# Side-chain changes in a minibinder against an Echinicola acetyltransferase

Target, a GNAT family acetyltransferase from Echinicola: MTDQVTIRCGAESMDVHAVHQYLSEVSYWARDIDFKKVQDSIEHSFCAGAFIGNEQVGFVRAVTDYTTFAWVSDVYILEEFSGKGIGQQMLREFLGQEWFGDLRRVMLATKDAHSLYEKFDFMPLDKPEMFMQVLSDKFTLL

Starting binder, 80 residues: NPNLPKDSPEYQAWEARFLAAMREALREAYAIYRKYRRQGNFAKGARLMTQLVEIIDKVNEGILTIDQFLAAKDALLAAN

In silico complex, binder last:
Amino acid sequence: MTDQVTIRCGAESMDVHAVHQYLSEVSYWARDIDFKKVQDSIEHSFCAGAFIGNEQVGFVRAVTDYTTFAWVSDVYILEEFSGKGIGQQMLREFLGQEWFGDLRRVMLATKDAHSLYEKFDFMPLDKPEMFMQVLSDKFTLL
Amino acid sequence: NPNLPKDSPEYQAWEARFLAAMREALREAYAIYRKYRRQGNFAKGARLMTQLVEIIDKVNEGILTIDQFLAAKDALLAAN
């Protein structure tokens, strides 16, 4: 019988190697990311993962101070498990933490998953000109 | 050779070869690692990945050539 999906929260519950494998080998945004960077990012984030038995099949993290702001990043479900509602189940548990409701702003960037995040009340920025960035030229996809 | 001038064509060729070798080694090792995870054999999984990282580090430190890395990686995988 196929094991049911469970959602686990907290950096200590994450399989850092599984997450590194996906980000470095599959993701379009973190190709070839060093393992230490993944490990450090998990340690400094609030994390959730979707698991089937001992295998992590999904991940999400937020860079956050738990009180004012969160940046949601590195969201994925392994392709063989996509389209089964697992991503929504994971995000429901992740965003359902009580302290998320106390934040002034929860942000993310997405290439093509706008409809998923709209189910969780994310919307396009109403004043995008208020946000500025410095992009490092050390990470070229070109 | 990691000690070559980083803007040289020789360094760039070495770096490209090492990156390709590393990608394949990680792909092979992570297949075994996932098997150990499914089995609940967490100690074997952790040991495998620690040992792989150690030989990768030795290439970056100039202790192993890429060919020596590939031989060490093949031996590591064969033991698992």

The site combined a target helix bearing H17, H20 and Q21 with the loop residues D15, R31, D32 and N54 and the strand residue E55. Binder helix 1 made most of the starting contacts, while helix 2 added F42 against target N54 and M49 against target H17.

All structures and effects on binding were computed predictions, and none was measured. Each round was compared with the reference, the best design up to that point.

## Around target H17 and the acidic residues

Round 1 changed Y to F at position 30 in helix 1. The tyrosine had hydrogen-bonded to target H17 and H20 and rested against both of them and Q21. Predicted binding improved, and the variant became the reference. F30 lay against target A18 and Q21, suggesting that without its hydroxyl the ring found a seat worth more than the hydrogen bonds.

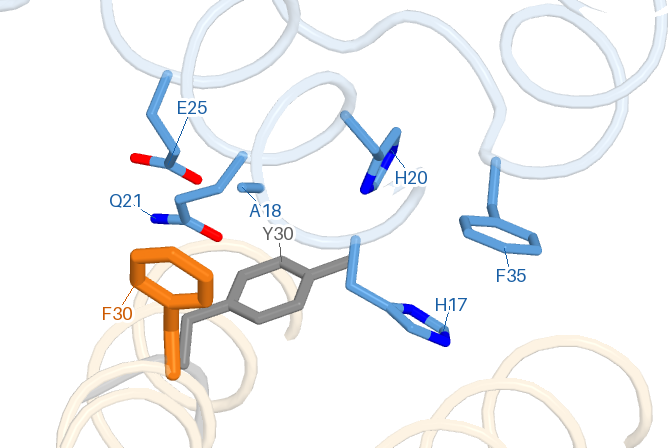
Y to F at position 30, with the old side chain gray, the new one orange, and target H17, A18, H20, Q21, E25 and F35 blue. The close-ups each come from a single predicted structure, whose polar contacts are dashed; only those that persist from model to model count as bonds in the text.

Round 2 changed Y to F at position 33, a turn further along, where the tyrosine had hydrogen-bonded to target D15 and touched D15 and H17. With this change, binding was expected to be far poorer. The binder could not be placed reliably on the target. Since only the hydroxyl was removed, its bond to D15 was probably important.

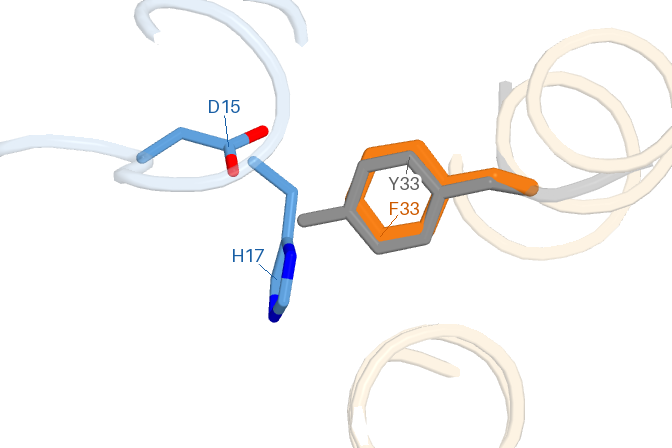
Y to F at position 33, laid onto the earlier design's pose, with target D15 and H17.

Round 3 changed M to L at position 49 in helix 2, where the methionine had leaned on target H17. The outcome was a large predicted loss of binding, with no trustworthy model of the complex. Leucine, shorter and branched, may have been unable to follow the histidine ring as flexible methionine could.

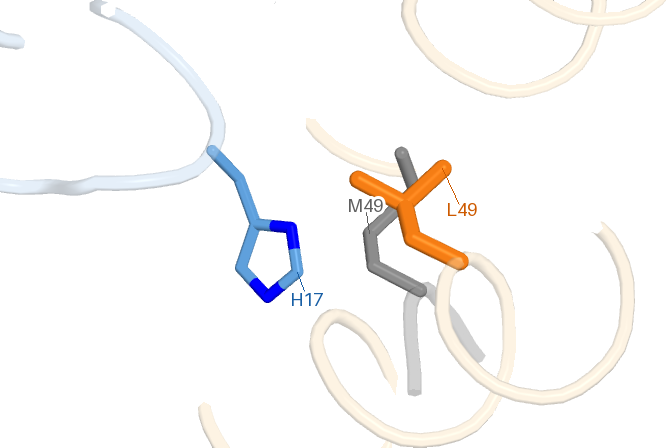
M to L at position 49, with target H17.

Round 4 changed R to A at position 34 in helix 1, whose arginine formed a salt bridge with target E55 in the reference. Modelled binding afterward was much weaker, and the binder's placement was uncertain. Alanine has neither charge nor reach, so the missing ion pair was a likely cause.

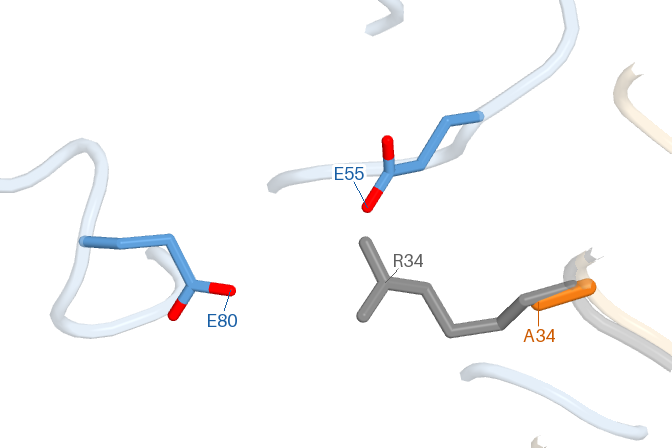
R to A at position 34, with target E55 and E80.

Round 5 changed F to I at position 30, where the ring had covered target A18 and Q21. Compared with the reference, this binder showed a large loss of predicted affinity. No dependable arrangement emerged. Hydrophobicity alone seemed insufficient, perhaps because isoleucine lacks a broad, flat face.

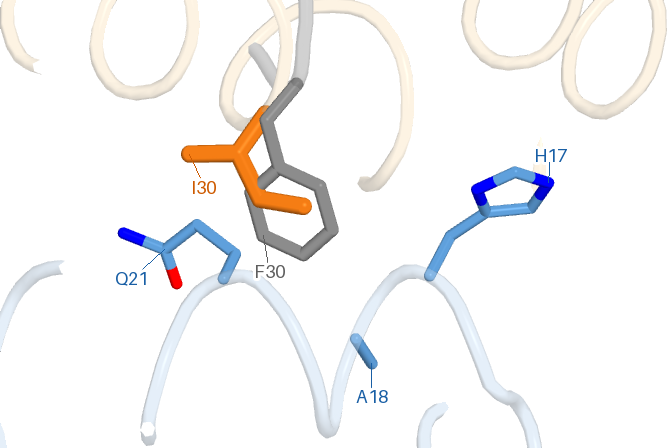
F to I at position 30, with target H17, A18 and Q21.

Round 6 changed G to A at position 45, a helix 2 residue with no persistent target contact. The change was computed to reduce affinity. Alanine made no lasting contact either, while binder L26 parted from target H20 and binder V53 from target F35. The added methyl may have shifted how the helices sat.

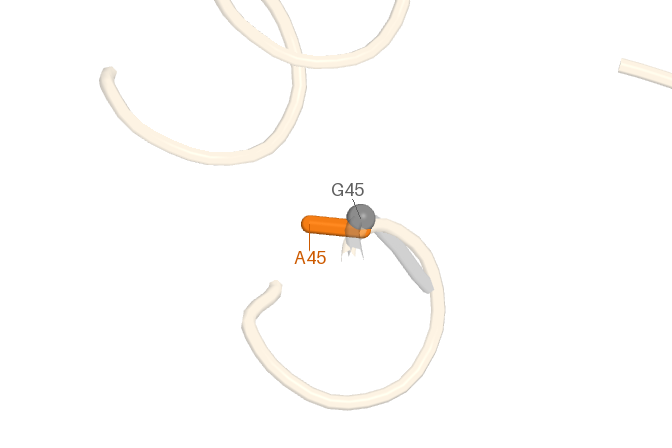
G to A at position 45, with no target residue near enough to be drawn.

## The target's D32 loop, neighboring helices and C-terminal tail

Round 7 changed R to Y at position 23 in helix 1. The arginine had paired with target D32 while lying near the like charge of target R31. Predicted binding was severely impaired, and the complex could not be modelled with confidence. Either the lost salt bridge or the bulky ring might have been responsible, and this round alone could not separate them.

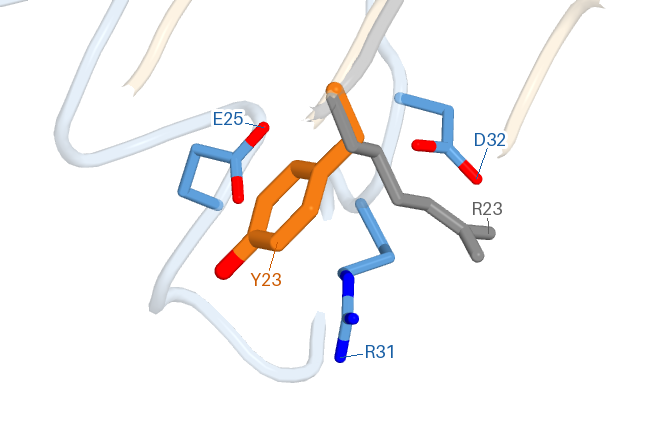
R to Y at position 23, laid onto the earlier design's pose, with target E25, R31 and D32.

Round 8 changed N to K at position 60 in helix 2, where asparagine had no regular partner on the target. With lysine there, binding was expected to be better, and the change was kept. K60 formed a salt bridge with target D34, hydrogen-bonded to the L141 backbone and lay against L142. Binder L19 also reached target L142, while binder D57 came near the like-charged target D34. Lysine plausibly suited this spot by offering a charge to the acid and a hydrocarbon stem to the leucine.

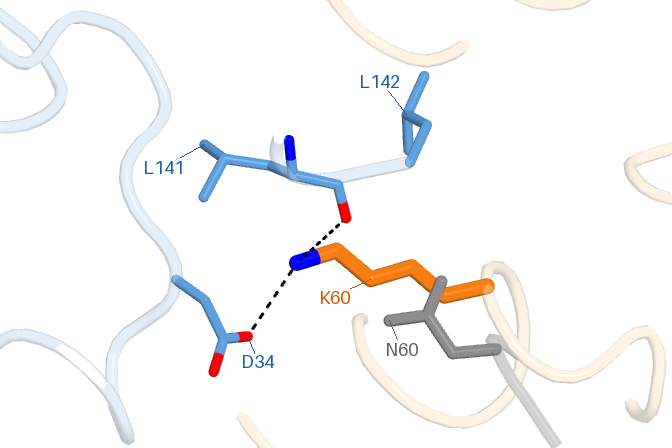
N to K at position 60, with target D34, L141 and L142.

Round 9 changed L to R at position 26 in helix 1, where leucine had rested on target H20. The outcome was no real change in predicted binding, so leucine stayed. Arginine also lay on H20, its stem presumably standing in for leucine. Elsewhere, binder W14 gained a contact with target L142 and binder L19 lost its own.

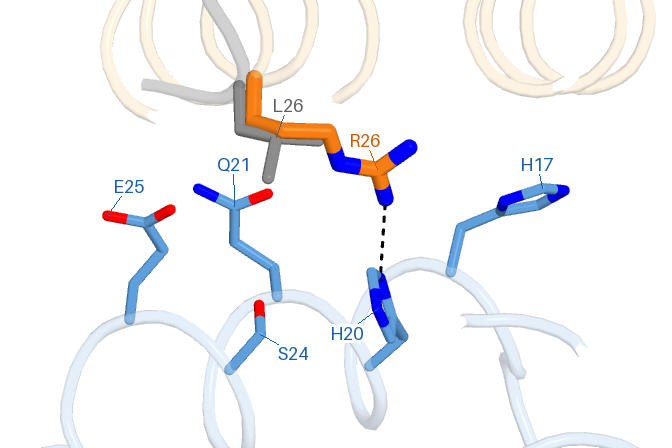
L to R at position 26, with target H17, H20, Q21, S24 and E25.

Round 10 changed A to E at position 46 in helix 2, where alanine had only grazed target H17. Modelled binding afterward was stronger, and this became the reference. E46 hydrogen-bonded to H17. The longer side chain probably helped by bringing an acceptor to the histidine ring.

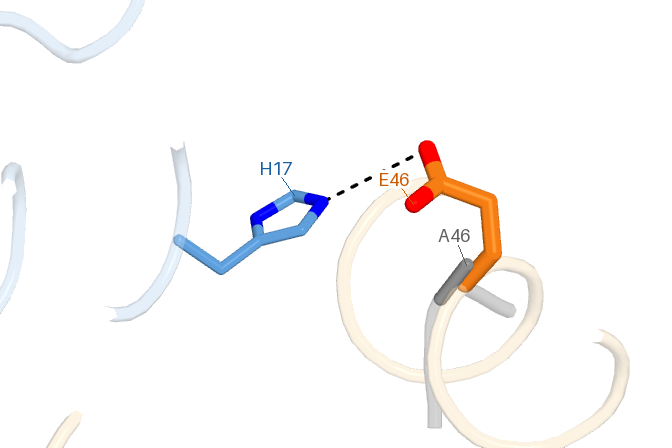
A to E at position 46, with target H17.

Round 11 changed R to G at position 23, again replacing the arginine that paired with target D32 near R31. Against the reference, predicted affinity was about the same, and arginine was retained. Glycine just brushed target E25, and binder L26 gained a contact with E25. The salt bridge therefore looked dispensable, pointing to tyrosine's bulk as the likelier problem in round 7.

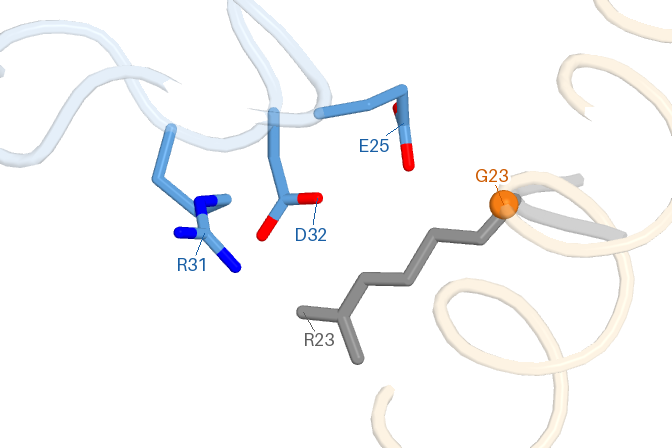
R to G at position 23, with target E25, R31 and D32.

Round 12 changed F to I at position 18 in helix 1 and V to H at position 53 in helix 2. F18 had touched target L142, and V53 target F35. The pair was computed to enhance affinity, and both were carried forward. I18 scarcely reached L142, H53 kept the contact with F35, and binder E46 now also pressed against target H17. Histidine can pair well with an aromatic ring, but neither change was tried alone, so neither could be given the credit.

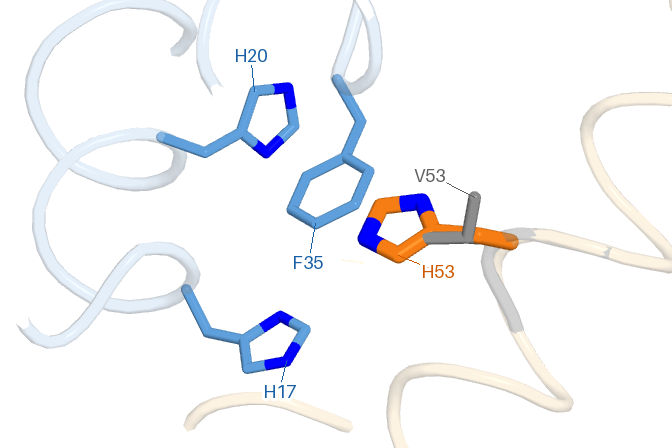
V to H at position 53, with target H17, H20 and F35.

## Along binder helix 1

Round 13 changed F to L at position 30, replacing the ring that lay on target A18 and Q21. Predicted binding was greatly impaired. Leucine touched target H17 and Q21, while binder L19, L26 and E46 lost their packing against target D32, H20 and H17, respectively. Together with the isoleucine result, this suggested that an aromatic ring here helped seat the wider interface.

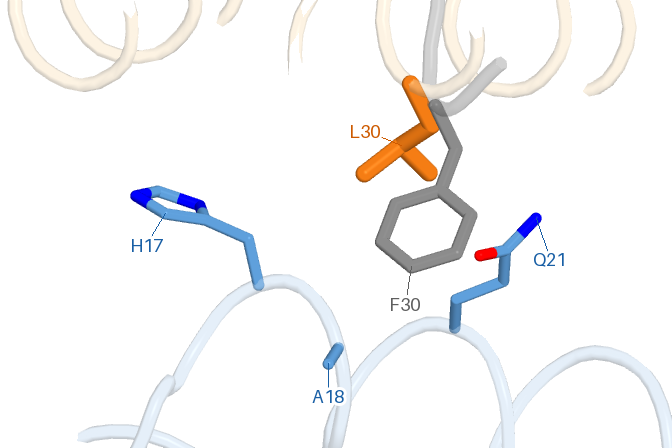
F to L at position 30, with target H17, A18 and Q21.

Round 14 changed E to L at position 15 and Y to Q at position 33. E15 had lain against target L142, while Y33 had hydrogen-bonded to target D15 and touched D15 and H17. With both changes, binding was expected to be far poorer. Neither new residue held a target contact, and binder E46 no longer packed against H17. Round 2 made the loss of tyrosine the likelier cause, though this pair did not isolate it.

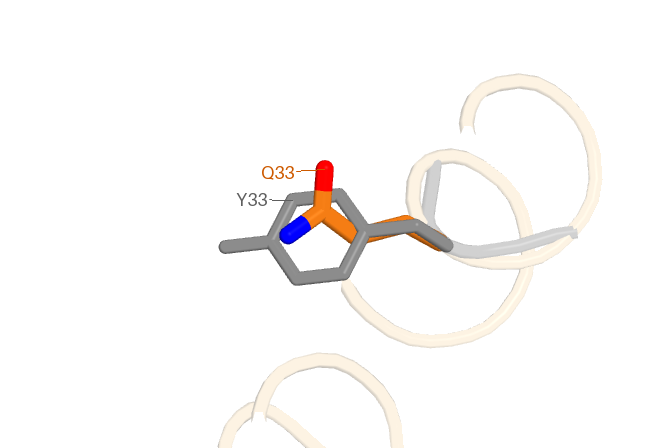
Y to Q at position 33, with the old binder laid onto the new pose and no target residue near enough to be drawn.

Round 15 changed L to R at position 19, where leucine had touched target D32 and L142. The predicted outcome was essentially unchanged binding, and the reference stood. R19 formed a salt bridge with D32 and stayed against L142, which binder M22 also reached. The added contacts brought no evident benefit, possibly because water competes well for exposed charges.

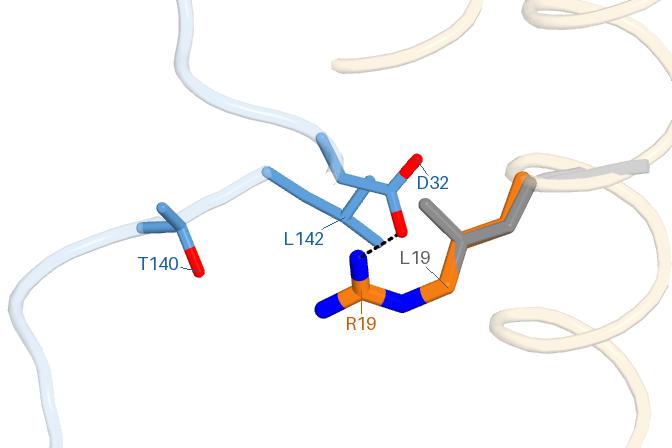
L to R at position 19, with target D32, T140 and L142.

Round 16 changed E to Y at position 15, where glutamate had rested against target L142. Modelled binding afterward was about the same, so glutamate remained. Tyrosine touched the same leucine, suggesting that this contact depended little on side-chain type.

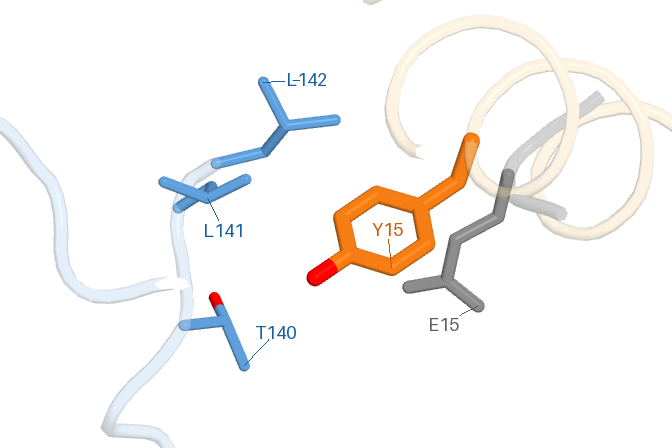
E to Y at position 15, with target T140, L141 and L142.

## The whole interface

The best design was the reference set in round 12, with predicted binding far better than that of the start. It differed by carrying I18, F30, E46, H53 and K60, and its interface was modelled with confidence.

Final binder: NPNLPKDSPEYQAWEARILAAMREALREAFAIYRKYRRQGNFAKGERLMTQLHEIIDKVKEGILTIDQFLAAKDALLAAN

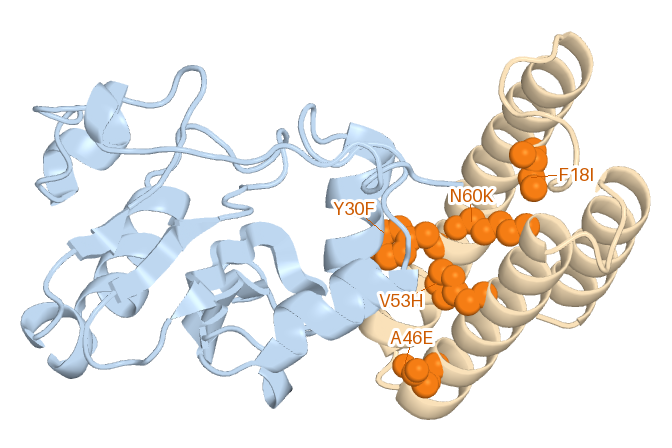
The final complex, with the target pale blue, the binder pale orange and the side chains that differ from the start as orange spheres.

The predictions favored a binder built around the target's D15 to Q21 stretch and E55. On helix 1, that meant phenylalanine at position 30 against target A18 and Q21, tyrosine at 33 to hydrogen-bond with D15, and arginine at 34 to pair with E55. Binder R37 and R38 bridged to the same acids but were never varied. On helix 2, the predictions favored methionine at 49 and glutamate at 46 for target H17, and lysine at 60 for target D34 and L142. Binder I18 and H53 were supported only as a pair.

Binder positions 15, 19 and 26 each accepted a very different side chain, and position 23 accepted glycine. The changes to avoid, by these predictions, were a branched aliphatic residue at 30, removal of the hydroxyl at 33, alanine at 34, leucine at 49, tyrosine at 23 and, less severely, a methyl added to the glycine at 45.